The target is a hemerythrin-like, metal-binding domain protein from Magnetobacterium.

Target sequence: MQHIELMDKLCILHESISENREINQIEDTFGFLDHYTKSHFAIEERYMADHKYPQYQLHKQQHEKFINDLTILKTDFSTRNKLASFALCFDLNTWFVDHINVSDKKLGEFLKNKV

Starting minibinder: QSVTEEDLEDVFGLNPEEPLKISDRLAKRIVKDLIKEARRQGPKGVDKRLTRRRIRRVRRWKRQVKSPELKEMADKAIEALEDLL

In silico complex, binder last:
Amino acid sequence: MQHIELMDKLCILHESISENREINQIEDTFGFLDHYTKSHFAIEERYMADHKYPQYQLHKQQHEKFINDLTILKTDFSTRNKLASFALCFDLNTWFVDHINVSDKKLGEFLKNKV
Amino acid sequence: QSVTEEDLEDVFGLNPEEPLKISDRLAKRIVKDLIKEARRQGPKGVDKRLTRRRIRRVRRWKRQVKSPELKEMADKAIEALEDLL
């Protein structure tokens, strides 16, 4: 399940910050997260557009915020702003769980009626 | 794009299973690190508006968790962040 893969990578990212790893040691993790998240969101957005999902714009805005926050986290980590980094890790982990359990579930239930 | 049962499960996680959640172990570690860094940084040069937003996010999470231990850790995180104000 794509959601489990993303959660696993967010966990690895937090551990890397906690262990004071250098940015060059976690560049692949940031790259994987950025690419995989965009791919996952693009699949959802394609389905929303193809089936005229009523909450398309709200759902897409949630995706855009997540991608932007990953970029901010990379900057906060690179500049050794640890309070900001851990606060954003907290937000990304808790928000992502909420996004899956609420927004993605509603979209999936909508699409199930289109089978 | 056609809707398939495989995509409903793989992409959207639409199955009659428990809601996804952060494990208690991971949640404890994230909150612990947040407390530690808030206390280490101290109030000097702190963005107070951002700090109040962080407090609101921890309060929202506290309402969602069931574990008394996690609720207590959330309170400690809120206290550490409030001390920056």

All structures and outcomes below are computed predictions, and none has been tested in the lab.

The first step puts methionine in place of Glu37 in the binder's second helix, and the design ranks far lower. Glutamate forms a salt bridge with target Lys82 and lies against target Leu83 and Phe86. Methionine keeps Leu83 and reaches Ala87 but lets go of the other two. Losing the charge pair may contribute, though binder Val31 also slips off target Phe90. The starting design remains the parent sequence.

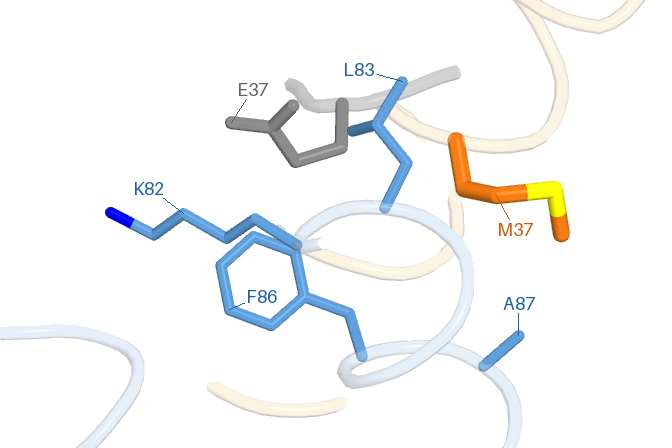
Methionine in place of Glu37, with the old side chain gray, the new one orange, and target Lys82, Leu83, Phe86 and Ala87 blue. Each close-up shows one of several predicted models, with close polar atoms joined by dashes; the text goes by what most predictions agree on, which may be fewer bonds.

Next come proline in place of Ser2, isoleucine in place of Leu8 and lysine in place of Arg54, with a strongly negative predicted effect. In the binder's N-terminal loop, Pro2 loses a backbone hydrogen bond to target Tyr47. In the first helix, Leu8 touches target Gly108, Leu111 and Lys112, whereas isoleucine, branched closer to the backbone, reaches only Lys112. Lys54 in the third helix still meets target Ala87, so the other two mutations are the likelier causes.

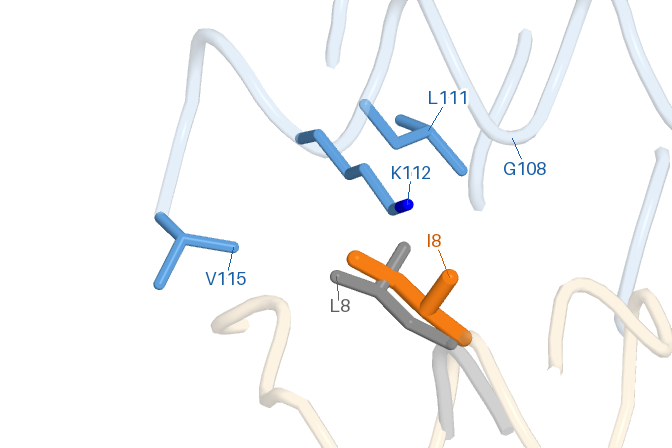
Isoleucine in place of Leu8, beside target Gly108, Leu111, Lys112 and Val115.

Proline in place of Arg54 leaves the ranking about level and is not kept. Proline usually strains a helix, yet the contact with target Ala87 survives, suggesting that arginine's charge matters little here.

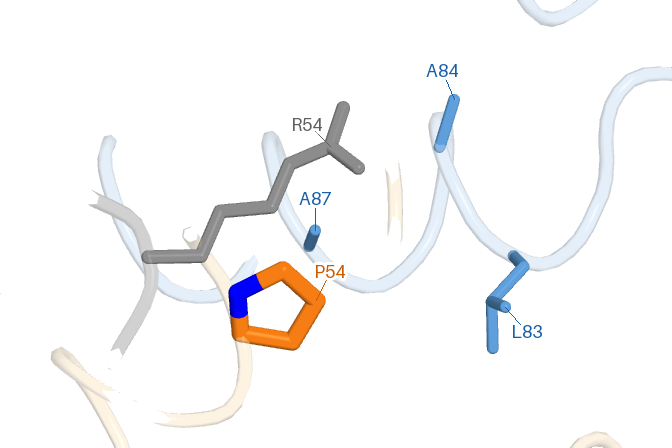
Proline in place of Arg54, near target Leu83, Ala84 and Ala87.

With tyrosine in place of Arg57, the design is far inferior by the score. This third-helix arginine touches target Asp91 but sits near the like charge of target Lys65. Tyrosine removes that repulsion and adds contact with target Phe90, which looks attractive locally. However, it offers Asp91 no positive charge, and binder Ile22, Ile30 and Val31 each lose a contact, so the ring may be unsettling the second helix.

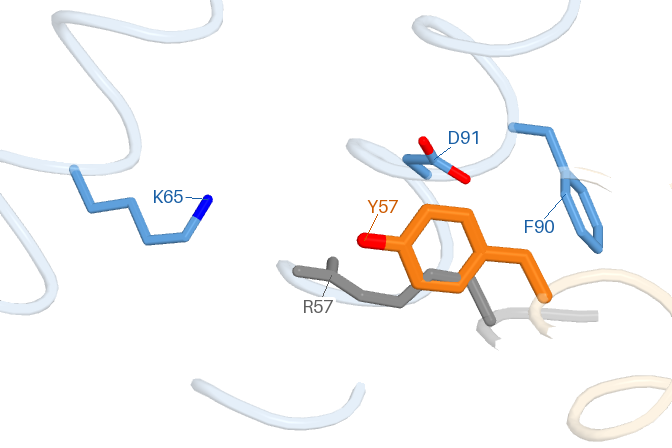
Tyrosine in place of Arg57, with target Lys65, Phe90 and Asp91.

Lysine in place of Arg29 ranks higher and enters the parent sequence. From the second helix, arginine only grazes target His14, Glu15 and Ser18. Lysine settles against the first two and hydrogen-bonds to Ser18, so the same charge on a slimmer side chain seems to fit better. Binder Arg25 gains a salt bridge to Glu15, while the one between binder Glu37 and target Lys82 disappears, which suggests that pair is dispensable.

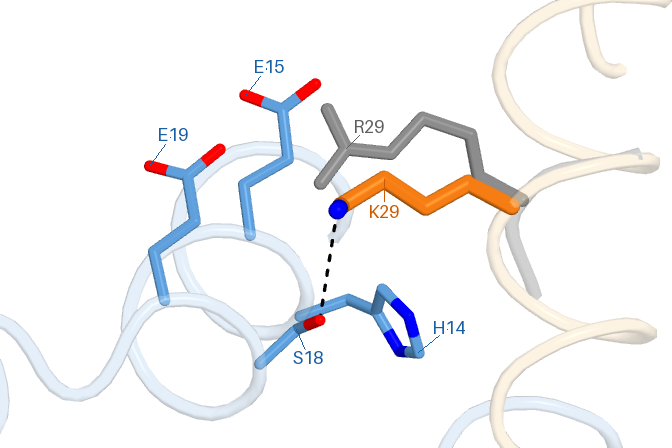
Lysine in place of Arg29, alongside target His14, Glu15, Ser18 and Glu19.

Combining threonine in place of Val11, tryptophan in place of Ile22 and glycine in place of Leu34 ranks far lower. In the first helix, the more polar Thr11 retains a backbone hydrogen bond to target His3 but loses target Ile43. In the second, Trp22 leaves target Asn93, Thr94 and Val97 for Met7, and Gly34 gives up target Ala87. Poorer hydrophobic packing is a plausible cause, but the blame cannot be assigned to one mutation.

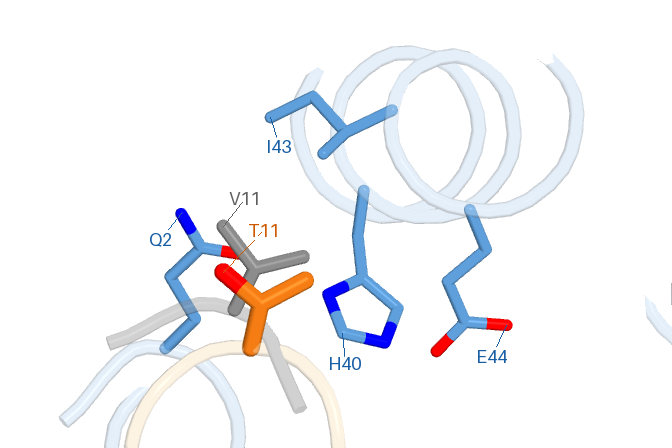
Threonine in place of Val11, with target Gln2, His40, Ile43 and Glu44.

Leucine in place of Ile22 has an essentially neutral predicted effect, and isoleucine stays. Leucine holds on to target Asn93 while losing Thr94 and Val97, so those contacts appear to count for little at this position.

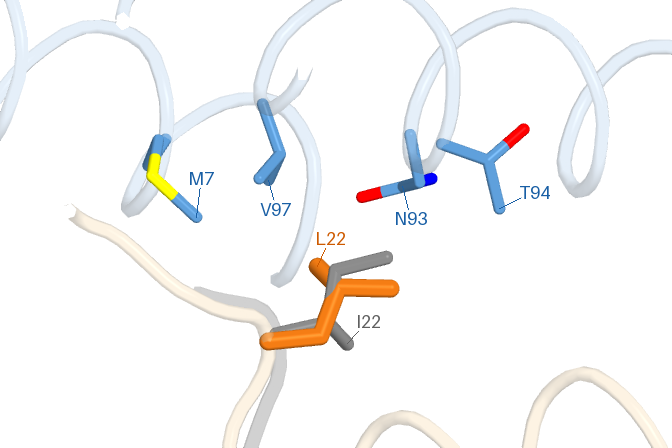
Leucine in place of Ile22, among target Met7, Asn93, Thr94 and Val97.

The ranking also hardly moves with tyrosine in place of Asp10, which is not adopted. This first-helix residue trades a side-chain hydrogen bond to target Gln2 for packing against it, while the bond between their backbones persists.

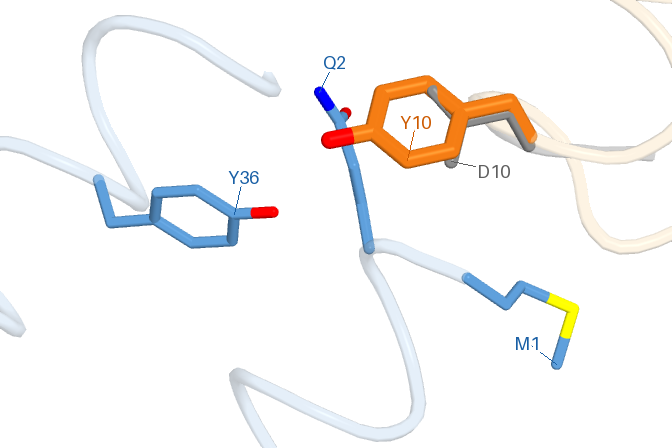
Tyrosine in place of Asp10, near target Met1, Gln2 and Tyr36.

The next step repeats tyrosine in place of Asp10, adding tyrosine in place of Leu14 and histidine in place of Asp33, and the predicted effect is negative. Tyr10 now loses the backbone bond to target Gln2, and Tyr14, in the loop after the first helix, loses target Gly108. In the second helix, His33 keeps aspartate's hydrogen bond to target His14 but not the one to Ser18. Binder Val11 also loses its bond to target His3, so a loosened hold on the target's N-terminus may be part of the cost.

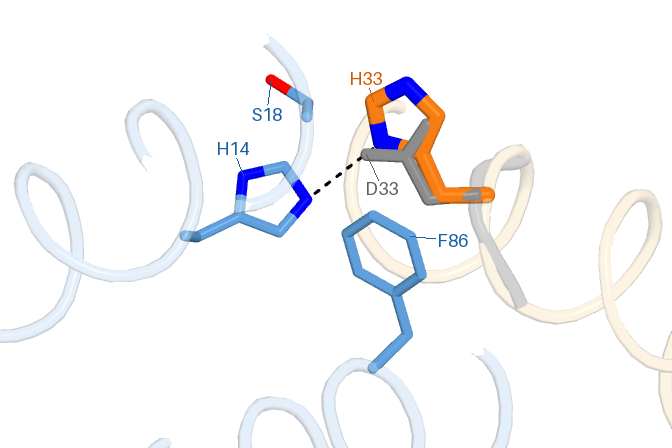
Histidine in place of Asp33, facing target His14, Ser18 and Phe86.

Glycine in place of Ser23 is superior by the score and is carried forward. Serine, early in the second helix, has no lasting target contact, whereas glycine makes a backbone hydrogen bond to target Asn93. Removing the side chain may let the backbone approach more closely. The pose shifts too: binder Glu18 and Pro19 reach target Ile4, while binder Gln1 and Val3 lose their hold on target His51.

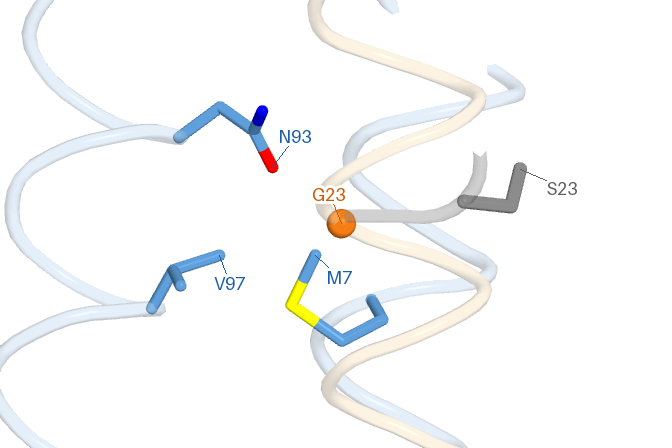
Glycine in place of Ser23, with the old binder overlaid on the new pose, near target Met7, Asn93 and Val97.

Together, valine in place of Asp7, asparagine in place of Pro16 and histidine in place of Asp33 rank higher, and all three join the parent sequence. Asp7 in the first helix has by now no stable contact, while valine gives target Tyr47 a nonpolar neighbor. Asn16 in the loop meets target Met1, where proline only brushes target Ile100. His33 preserves the hydrogen bond to target His14 and the contact with Phe86, and adds Ser18.

Binder Gln1 also gains contacts around target Tyr47, although binder Arg60 loses its salt bridge to target Asp98. No mutation can take sole credit, especially as His33 has also appeared in a lower-ranking combination.

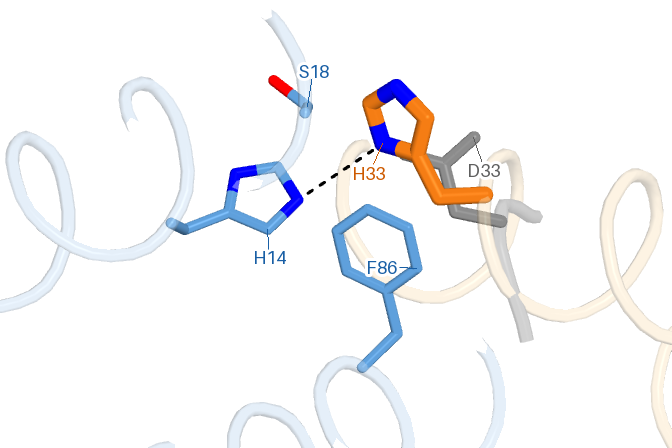
Histidine in place of Asp33, shown with target His14, Ser18 and Phe86.

Arginine in place of Leu34 has a large negative predicted effect. In the current parent sequence, this second-helix leucine nestles against target Phe86, Ala87 and Phe90. Arginine only skims them, probably because its charged tip is poorly suited to such a nonpolar patch.

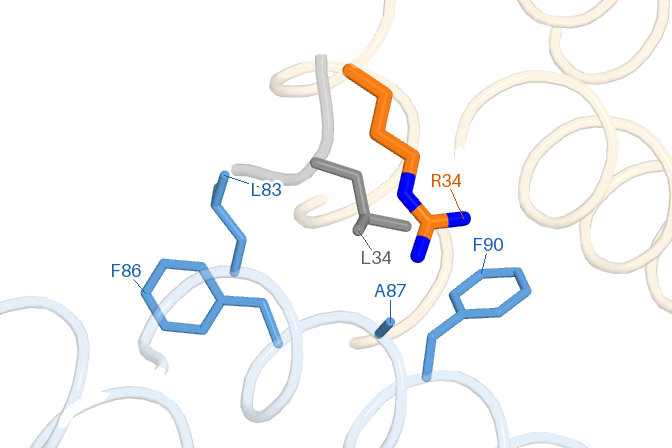
Arginine in place of Leu34, by target Leu83, Phe86, Ala87 and Phe90.

Methionine in place of Leu34 ranks about even with the parent sequence, so leucine remains. Flexible and nonpolar, methionine covers the same patch and extends to target Leu83, with no evident benefit from the extra reach.

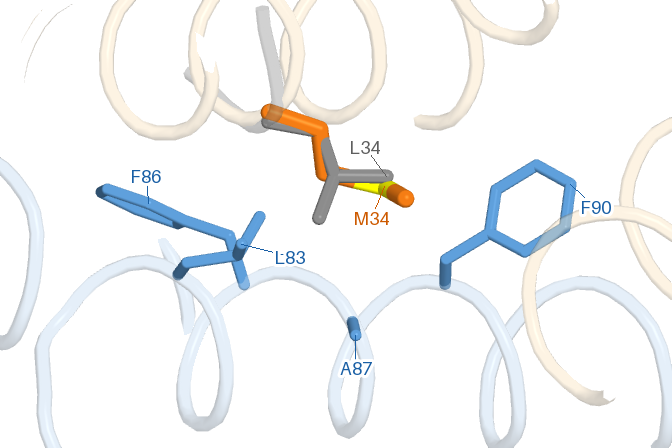
Methionine in place of Leu34, with target Leu83, Phe86, Ala87 and Phe90.

Isoleucine in place of Leu34 is likewise roughly equivalent by the score and is not kept. It exchanges target Ala87 for Leu83 while retaining both phenylalanines. The position seems to need hydrophobic bulk more than a particular shape.

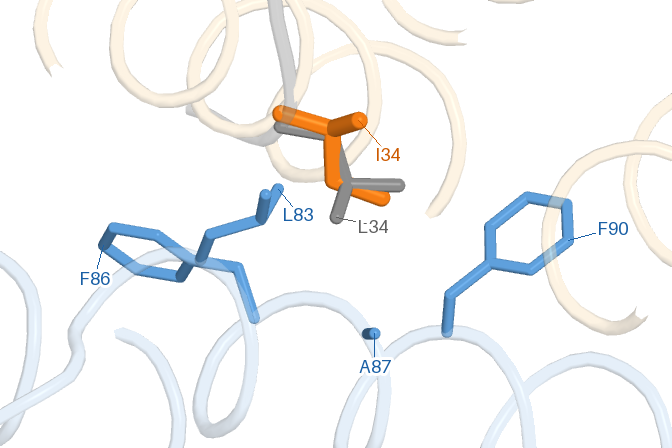
Isoleucine in place of Leu34, beside target Leu83, Phe86, Ala87 and Phe90.

Little changes in the ranking with methionine in place of Phe12, and the parent sequence stands. From the first helix, both side chains reach target Glu44, Tyr47, Leu107, Gly108 and Leu111, which suggests that this site can be filled without an aromatic ring.

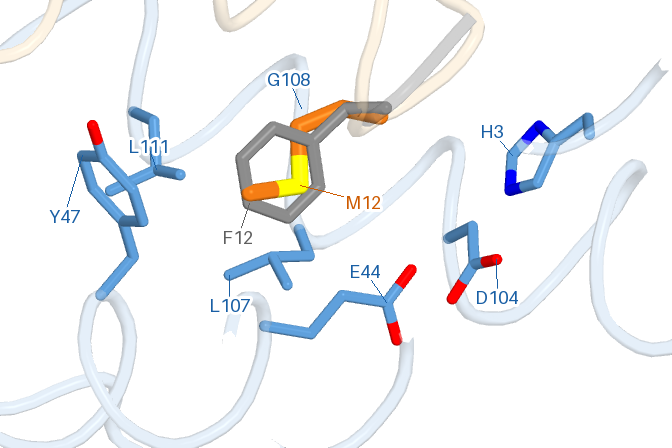
Methionine in place of Phe12, among target Glu44, Tyr47, Leu107, Gly108 and Leu111.

A step with histidine in place of Val11, tryptophan in place of Ala38 and phenylalanine in place of Arg54 ranks far lower. His11 adds a hydrogen bond to target Gln2, Trp38 in the second helix rests on target Leu83, and Phe54 exchanges target Ala84 for Phe90. These local contacts do not explain the drop. The added bulk may displace the binder, since its Asp10 loses the backbone bond to target Gln2.

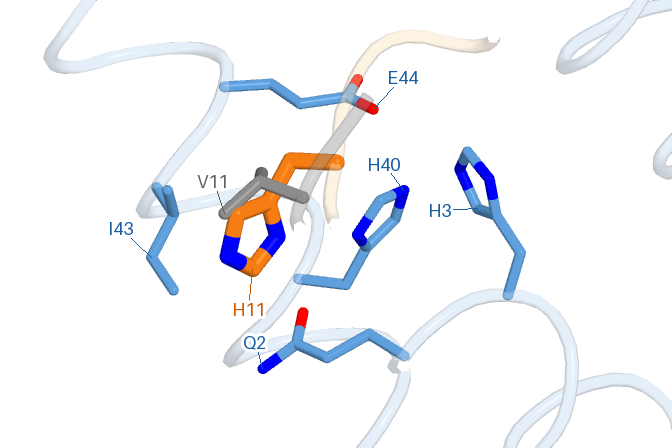
Histidine in place of Val11, near target Gln2, His3, His40, Ile43 and Glu44.

The best design overall carries valine in place of Asp7, asparagine in place of Pro16, glycine in place of Ser23, lysine in place of Arg29 and histidine in place of Asp33. It ranks far higher than the start, and its interface is predicted with confidence.

Final sequence: QSVTEEVLEDVFGLNNEEPLKIGDRLAKKIVKHLIKEARRQGPKGVDKRLTRRRIRRVRRWKRQVKSPELKEMADKAIEALEDLL

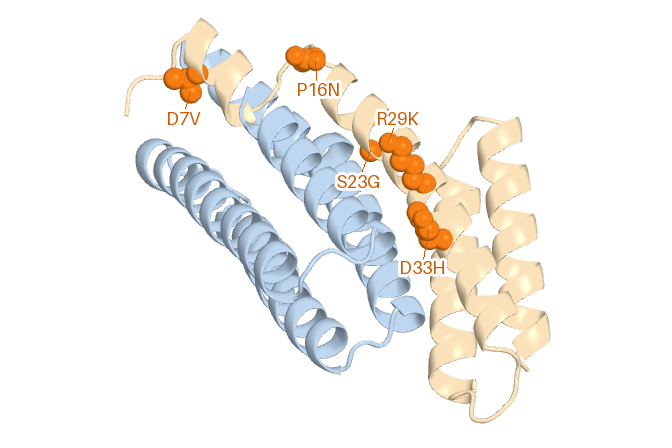
The final complex, with the target pale blue, the binder pale orange and side chains that differ from the start as orange spheres.

For this target, the predictions favor a binder that covers two largely hydrophobic areas. Binder Val3, Val7, Leu8 and Phe12 cover the one around target Tyr47 and Leu111, with methionine tolerated at 12. Binder Ile30, Val31, Leu34, Val58 and Trp61 cover the one around target Phe86 and Phe90, with leucine, methionine or isoleucine serving at 34. Around these, the favored design has backbone hydrogen bonds from positions 10 and 11 to target Gln2 and His3, glycine at 23 beside target Asn93, lysine at 29, and a hydrogen-bonding side chain at 33 for target His14.

The predictions disfavor arginine at binder position 34, methionine at 37 and tyrosine at 57. Less certainly, because the evidence comes from combinations, they also argue against stripping the side chain from 34, replacing Leu8 or Val11, and adding several bulky residues at once.